# A nanobody against the RusA endonuclease of Megamonas funiformis

A tryptophan stands out among the mostly polar helical residues of this site, which also takes in a hydrophobic strand and nearby loops. The target is a RusA family crossover junction endodeoxyribonuclease from Megamonas funiformis, and the binder is a nanobody (VHH). All structures and changes in binding here are computed, not measured.

Target sequence: MKEPITPTKEMLDRELQLILPIGKSVNHCYITTRNGIKILNKEAKQWFKTVEQIIKQEVLIQGWTKTELTKIVAEAKVYWKDYRTRDTNNLDKNLCDALEGIVLDNDCYLLIRWIDWEVDKNNPRIELKIRVFNPKKDKWIFLTEPLAGRYFSVNIENVAERKKKEG

Starting nanobody: EVQLVESGGGTVQPGGSLRLSCEVSGTNFMIIGMGWDRQAPGKQRELVATITNTGVIEYADSVKGRFAISRDKDKNTVYLEMNNLKPEDTAVYYCDVQTYDYDLNGLIDSWGQGTQVTVSS

This is the structural model for those sequences.
């Protein structure tokens, strides 16, 4: 995996919006040949063909240029057909494969973030907001010590008074 | 499959306005894009305006600045506001929709039956 480039201001201002049909999980996309080779089943092949058409059309009309060596964030919301128990993690592989080669060069730079889910019986879909990773917006802060002094400007007299009343 | 219900056509004088609407209904589908075509007598059908499900809009040059396309995402309805109508806008206007159909696992193009718009003095 090559080091990602530092994005320019122009790159950080771009956004691509996609609405894609819900695909099947990875477990349901493949069949095994007699030689032990896994290949996509007919339904999965058609789904990828259709989704590629949708993505290519939107990339063109929205003016998105395929990125190279660039971290990409895809914020995702799924609208399920019904309330059956489902896991968005089962969609990630197919989304990554569909976006690779059209939206970005390699899915190792793709960061899918599942934001929410809802049910829409009539119009099941995945909504995606795709943008370049922004170090200022996407800053990761991992705290190594408690913030007690910053959160606990508590009046200790109030705590003592409460104990006197209970005791 | 989806069904299309068009409304809003009629006869107006030059300079008048009309609002067309088209509601898309059905189950187990996803809208890709919506729009309007028109066909005048003896002419080829021409694209008037389109809007994608992500909100990207395009107009034919002949209507740019006079017509406005919009949609109501909650109702799967597309509208065409036609202002400053001219006799050359006289045509049958067709709602067109492209959808992904989950049952057929593919893209489907659908058109309405059309609504007549007549601009005459």
């Amino acid at each position: 995996m090559k080091e990602p480039i530092t994005p320019t201001k122009e790159m950080l201002d771009r956004e691509l919006q996609l609405i894609l049909p819900i695909g099947k999980s990875v477990n349901h996309c493949y069949i095994t040949t007699r030689n032990g080779i896994k290949i996509l089943n007919k339904e999965a092949k058609q789904w990828f063909k259709t989704v590629e058409q949708i993505i290519k059309q939107e990339v063109l009309i929205q003016g998105w240029t395929k990125t190279e060596l660039t971290k990409i964030v895809a914020e995702a919301k799924v609208y399920w057909k019904d309330y059956r128990t489902r896991d968005t993690n089962n969609l990630d592989k197919n989304l990554c494969d569909a976006l690779e080669g059209i939206v970005l060069d390699n899915d190792c730079y793709l960061l899918i973030r599942w934001i929410d889910w809802e049910v829409d019986k009539n119009n099941p879909r995945i909504e995606l907001k795709i943008r370049v990773f922004n170090p200022k917006k996407d800053k990761w802060i991992f705290l190594t010590e408690p913030l007690a002094g910053r959160y606990f400007s508590v009046n200790i007299e109030n705590v003592a008074e409460r104990k006197k009343k209970e005791g | 499959e989806v069904q299309l219900v068009e409304s809003g056509g009629g006869t107006v004088q030059p300079g008048g306005s009309l609002r067309l609407s088209c509601e898309v209904s059905g189950t187990n589908f996803m809208i890709i894009g919506m729009g309007w075509d028109r066909q005048a007598p003896g002419k080829q059908r021409e694209l008037v305006a389109t809007i994608t499900n992500t909100g990207v809009i395009e107009y034919a040059d002949s209507v740019k600045g006079r017509f406005a396309i919009s949609r109501d995402k909650d109702k799967n309805t597309v509208y065409l506001e036609m202002n400053n109508l001219k006799p050359e806008d006289t045509a049958v206007y067709y709602c067109d929709v492209q959808t992904y159909d989950y049952d057929l696992n593919g893209l489907i193009d659908s058109w309405g039956q059309g609504t007549q718009v007549t601009v005459s003095s």

Residues are numbered sequentially along each chain, without an antibody numbering scheme. At the start, the binder's CDR1 lies against the target's I19 to P21, I54 and the loop at N122. CDR2 bridges the strand at Q17 to I19 and the helix at E58 to Q62, while CDR3 reaches P21, P124 and the helix from E43 to T50. Every mutation is in the binder and is made on the best design so far.

## Variant 1

Bottom line on N28->M/N53->F/Y102->F: far poorer predicted binding. In the starting design, N28 in CDR1 pairs backbone to backbone with the target's N122, and N53 in CDR2 rests on I19. Y102 in CDR3 hydrogen-bonds to the backbone of the target's I22 and P124. All the replacements are less polar, but the variant has no reliable docked arrangement, so the cause cannot be located.

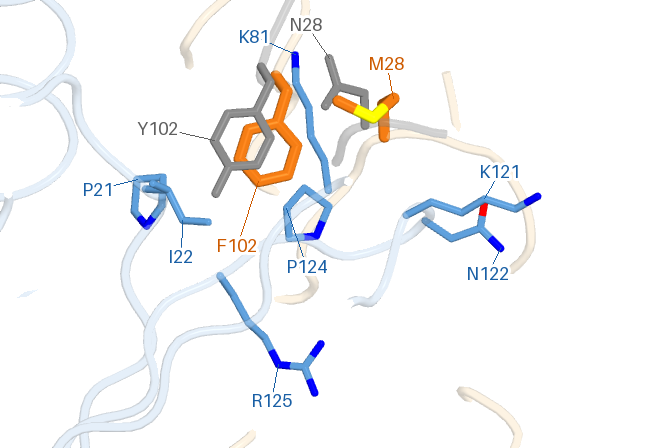
Y102->F and N28->M near the target's P21, I22, N122 and P124, with old side chains gray, new ones orange and target residues blue. In every panel, a dashed line is a polar contact in that particular model; the description keeps to bonds found in a majority of the models.

## Variant 2

For Y100->F/N105->G/L107->F, all in CDR3, the model expects binding to fall sharply. F100 keeps the tyrosine's contacts with the target's P21 and T50, and F107 extends from T50 to Q53 and I54. G105 only grazes the helix, giving up the asparagine's hydrogen bond to the target's E43 backbone. In CDR1, F29 leaves the target's N122 and N123, and I32 leaves I54. These losses may outweigh the added contacts, though no single mutation can be blamed.

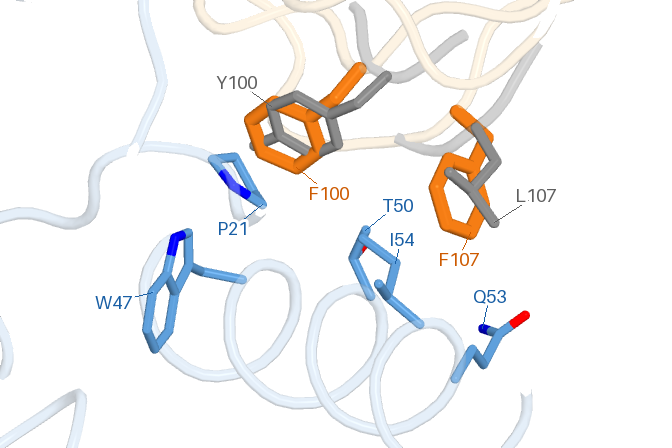
Y100->F and L107->F beside the target's P21, W47, T50, Q53 and I54.

## Variant 3

If we introduce T27->W/Y100->H/N105->E, the prediction is much looser binding. T27 in CDR1 only brushes the target's N122, and the model cannot place the variant with any certainty. Histidine offers a smaller, more polar ring to the target's P21, and glutamate brings a negative charge near its E43. Either could hurt, as could the bulky tryptophan.

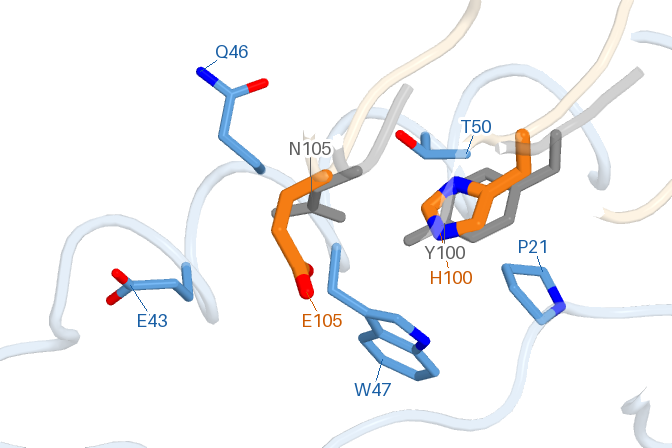
N105->E and Y100->H with the target's P21, E43, Q46, W47 and T50.

## Variant 4

Entry G33->T/T52->R/Q98->R, predicted effect: strongly unfavorable for binding. G33 in CDR1 and Q98 in CDR3 have no lasting contact with the target, while T52 in CDR2 lies against its I61. No dependable complex emerges. Long, charged arginines may be hard to accommodate here, even with the target's acidic E58 nearby.

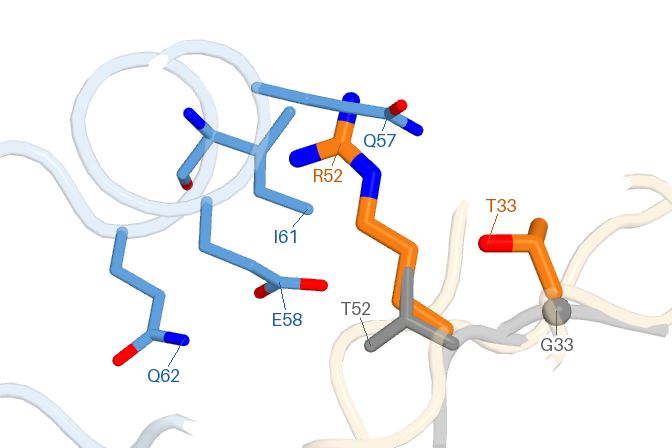
T52->R and G33->T, laid onto the earlier design's pose, near the target's Q57, E58, I61 and Q62.

## Variant 5

Consequence of G33->S/Y102->F/D103->A: strengthened binding in the model. Positions 33 and 103 make no stable target contact before or after. Without its hydroxyl, F102 gives up the hydrogen bonds to the target's I22 and P124 and keeps its packing on P21.

The rest of the interface shifts. The binder's Q98 now hydrogen-bonds to the target's Q57, and the backbone of N105 to Q46 and T50, while F29 leaves the N122 loop and M30 leaves I19. A better seat on the helix may explain the gain, but the credit belongs to the set. All three mutations are carried forward.

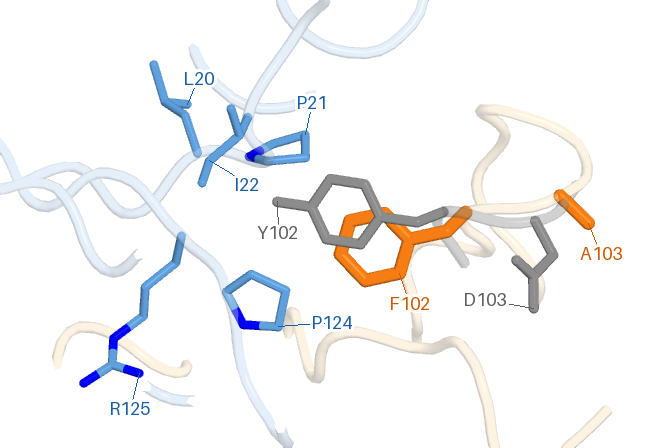
Y102->F and D103->A near the target's L20, P21, I22, P124 and R125.

## Variant 6

Bottom line on N105->Q: predicted binding essentially unaffected. The longer amide keeps the backbone hydrogen bonds to the target's Q46 and T50 and reaches the E43 backbone, though it no longer packs against Q46. The binder's F102 also picks up the target's P124. The exchange appears even, and N105 stays.

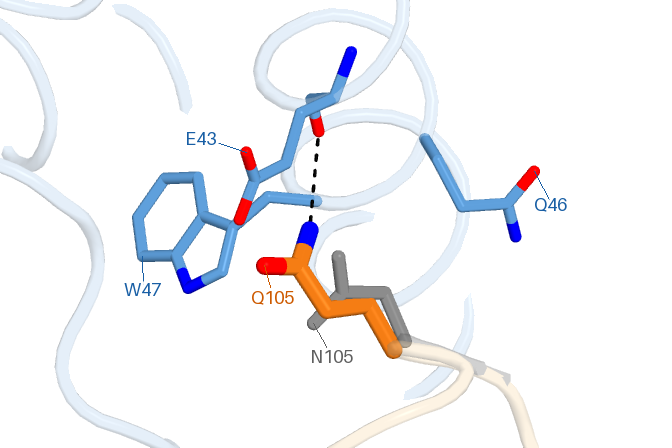
N105->Q beside the target's E43, Q46 and W47.

## Variant 7

For T54->S, the model expects binding to fall steeply. This CDR2 threonine packs against the target's L18, I19 and E58 and hydrogen-bonds to E58 and Q62. Serine keeps the hydroxyl and lacks only a methyl group, yet the variant finds no convincing position on the target. The methyl probably fills space against the strand and helps hold the hydroxyl toward its partners.

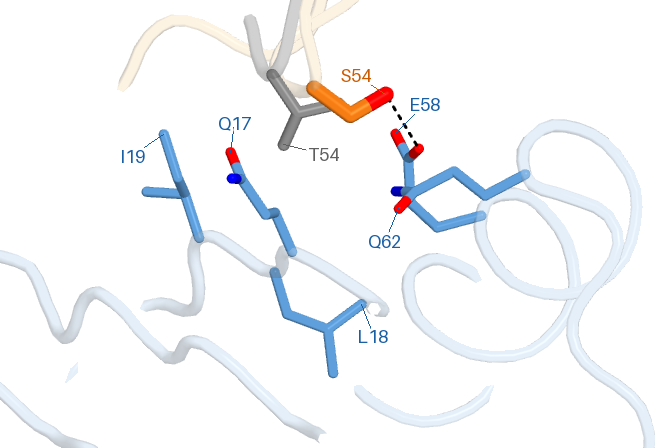
T54->S among the target's Q17, L18, I19, E58 and Q62.

## Variant 8

If we introduce I32->S/Q98->N/Y100->D, we see far looser binding in the model, and the docking becomes uncertain. I32 had covered the target's I54, Q98 had bonded to Q57, and Y100 had lain on P21 and T50. Every replacement is shorter, and serine and aspartate put polar groups where nonpolar packing had been. Their separate costs are unknown.

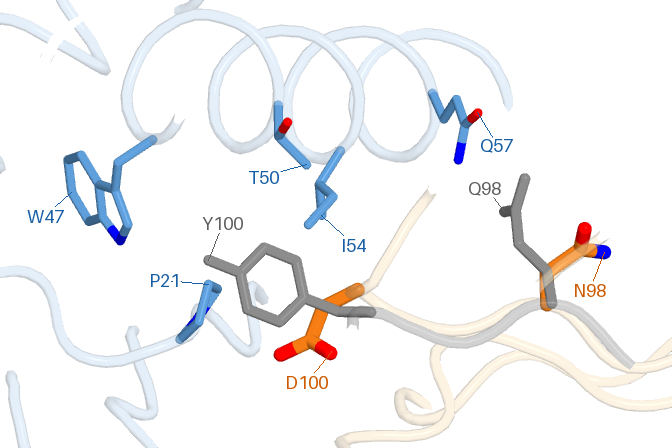
Y100->D and Q98->N, laid onto the earlier design's pose, with the target's P21, W47, T50, I54 and Q57.

## Variant 9

Entry T52->Y/Q98->L/F102->Y, computed effect: strongly unfavorable for binding. Y52 still touches the target's I61, and Y102 recovers its hydrogen bonds to the I22 and P124 backbone. The binder's M30 regains I19, and N105 reaches the E43 backbone.

However, L98 cannot hydrogen-bond to the target's Q57, T54 loses its bond to Q62, and the N105 backbone releases Q46 and T50. This suggests that bonds to the loops do not make up for a poorer fit along the helix.

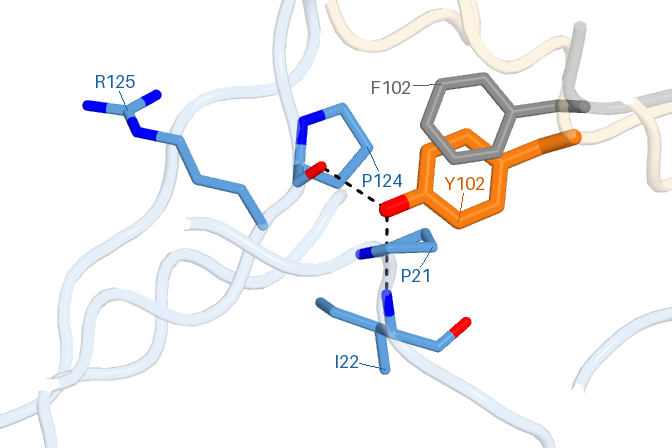
F102->Y beside the target's P21, I22, P124 and R125.

## Variant 10

Consequence of M30->L/N53->Y/L107->Q: greatly weakened predicted binding. M30 in CDR1 had packed on the target's L20 and P21, N53 on I19, and L107 on T50, Q53 and I54. The variant has no trustworthy placement. Branching at 30, bulk at 53 and polarity at 107 are all possible causes. Both variants with an aromatic at 53 fare badly, though neither tests it alone.

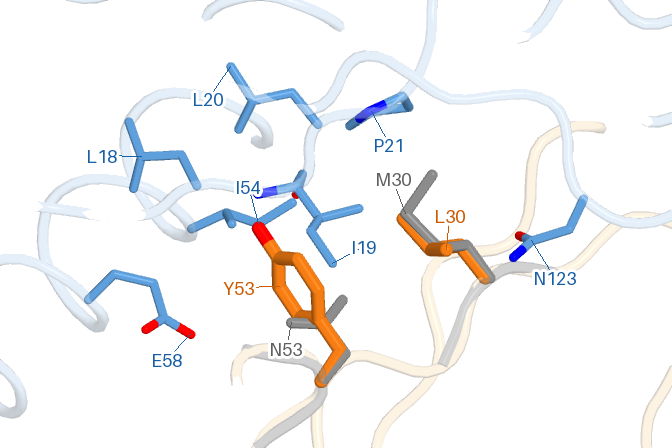
M30->L and N53->Y, laid onto the earlier design's pose, near the target's L18 to P21, I54 and E58.

## Variant 11

Bottom line on Y100->K: much poorer predicted binding, with no settled complex. The tyrosine ring had packed against the target's P21 and T50, close to W47. Lysine has no flat face to offer the proline and brings a charge into an uncharged patch. Together with the histidine and aspartate variants, this suggests that the position needs a large, mostly nonpolar ring.

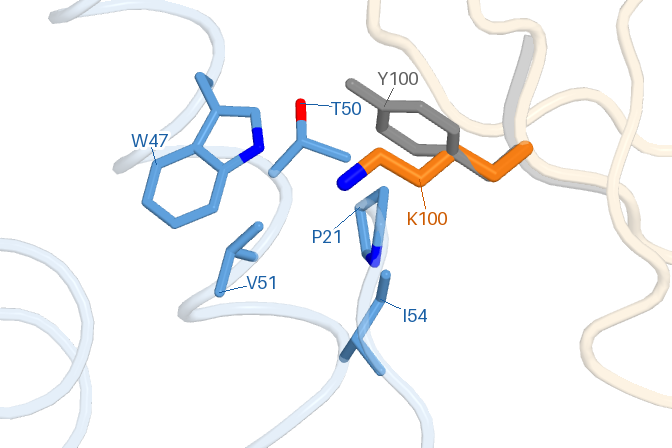
Y100->K, laid onto the earlier design's pose, among the target's P21, W47, T50, V51 and I54.

## Variant 12

For I32->P/F102->V/N105->L, the model expects binding to drop a long way and cannot dock the variant reliably. Proline may distort CDR1 where I32 meets the target's I54, and valine has less reach toward P21 than F102. Leucine removes the amide that had rested against the target's Q46. The effects cannot be separated.

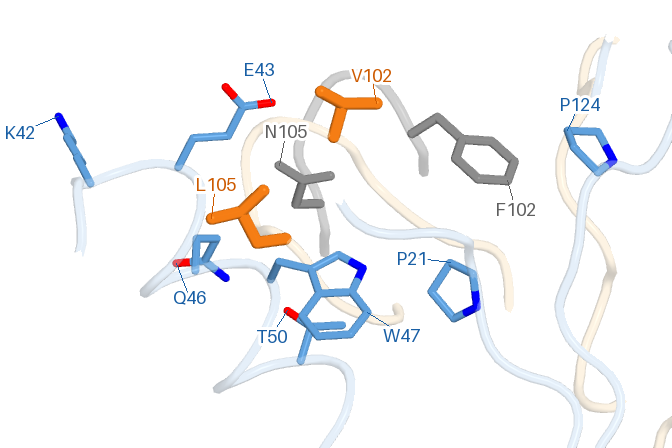
N105->L and F102->V, laid onto the earlier design's pose, with the target's P21, E43, Q46, W47 and P124.

## Variant 13

If we introduce L107->N, the forecast is much looser binding. Leucine covers the target's T50, Q53 and I54 on the helix, and with asparagine no clear binding arrangement remains. The side chains are similar in size, so polarity is the likely problem: an amide is a poor partner for the target's isoleucine and the methyl of its threonine.

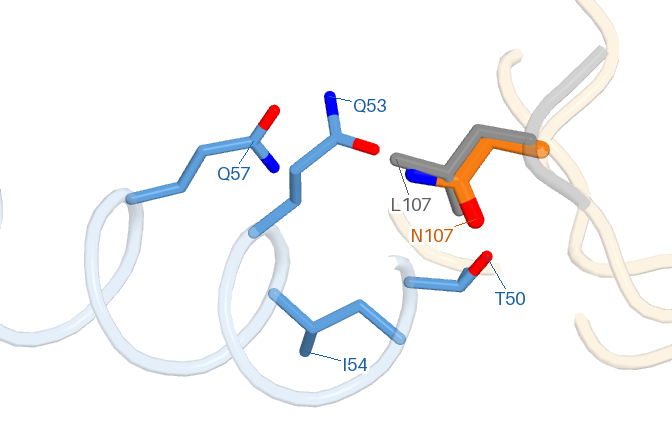
L107->N, laid onto the earlier design's pose, beside the target's T50, Q53, I54 and Q57.

## Variant 14

Entry Y100->F, predicted effect: favorable for binding. The ring keeps the target's P21 and T50 and adds G23. The binder's M30 regains I19, and N105 gains packing on W47 and a bond to the E43 backbone while losing its backbone bond to Q46.

The tyrosine hydroxyl had no hydrogen-bond partner on the target, so removing it plausibly lets the ring settle closer. This mutation was also in variant 2, whose loss therefore probably came from the accompanying mutations or the different background. F100 is carried forward.

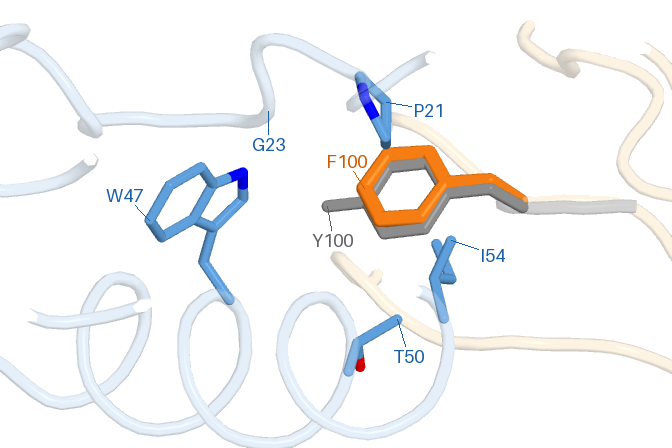
Y100->F among the target's P21, G23, W47, T50 and I54.

## Variant 15

Consequence of V56->A: strengthened binding, as computed. Alanine at this CDR2 position still touches the target's I61 and Q62. The binder's T52 trades I61 for packing and a hydrogen bond with E58, and T54 gains Q17. The smaller side chain seems to let CDR2 sit more snugly between strand and helix. A56 joins the best design so far.

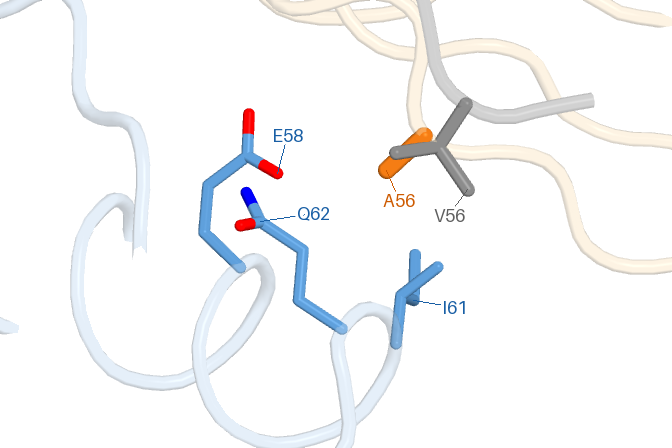
V56->A beside the target's E58, I61 and Q62.

## Variant 16

Bottom line on I32->M: poorer predicted binding. Methionine still meets the target's I54, but the binder's M30 loses I19, and F100 loses G23 and W47. The longer, flexible chain may unsettle neighboring packing that the compact, branched isoleucine supports. I32 stays.

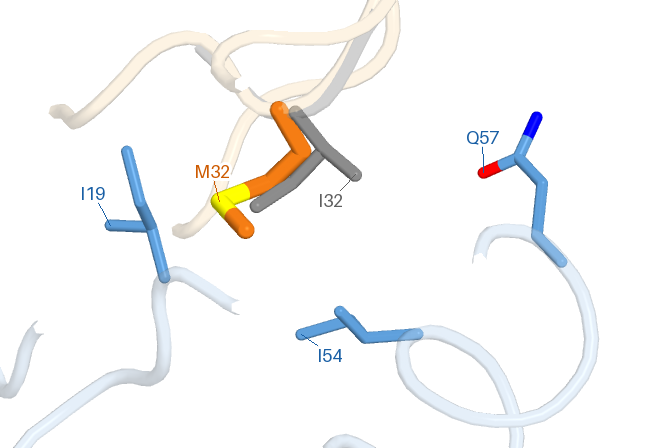
I32->M near the target's I19, I54 and Q57.

## Variant 17

For A56->P, the model expects binding to fall sharply. Proline keeps the contacts with the target's I61 and Q62, so the local packing does not explain the result. The binder's M30 gains L20, but in CDR3, F100 loses the target's G23 and W47, and F102 loses N123. A constrained CDR2 backbone may tilt the whole nanobody. A56 stays.

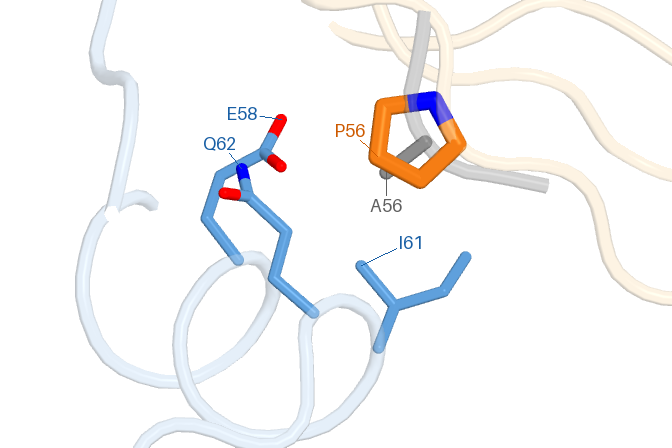
A56->P beside the target's E58, I61 and Q62.

## The resulting design

The best design overall is variant 15, which carries G33->S/V56->A/Y100->F/Y102->F/D103->A. It is predicted to bind far better than the starting nanobody, and its interface is modelled with confidence.

Final nanobody: EVQLVESGGGTVQPGGSLRLSCEVSGTNFMIISMGWDRQAPGKQRELVATITNTGAIEYADSVKGRFAISRDKDKNTVYLEMNNLKPEDTAVYYCDVQTFDFALNGLIDSWGQGTQVTVSS

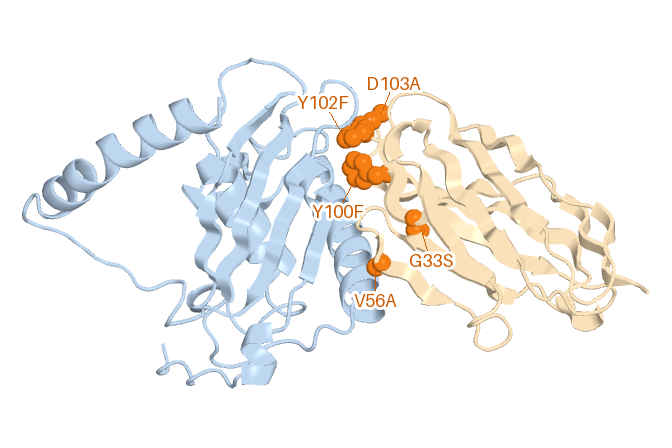
The whole final complex, with the target pale blue, the binder pale orange and the side chains that differ from the start as orange spheres.

## What this target wants

The predictions favor nonpolar cover around the target's P21 and the neighboring helix. The binder's position 100 does best as phenylalanine, against P21, G23, W47 and T50. Leucine at 107 and isoleucine at 32 cover the target's I54, and M30 lies across I19, P21 and R125. F102 meets P21, I22, N123 and P124, though its benefit is seen only together with S33 and A103.

Around that patch, the predictions favor compact side chains, most able to hydrogen-bond. In CDR2, threonine at 54 fits the strand and bonds to the target's E58 and Q62, T52 bonds to E58, and alanine at 56 leaves room by I61. At 105, asparagine and glutamine serve about equally beside the target's E43 and Q46.

The clearest things to avoid, each modelled alone, are lysine at 100, asparagine at 107, serine at 54, proline at 56 and, less severely, methionine at 32. Large side chains at 52 and 53 are also suspect, although they appear only in combination with other mutations.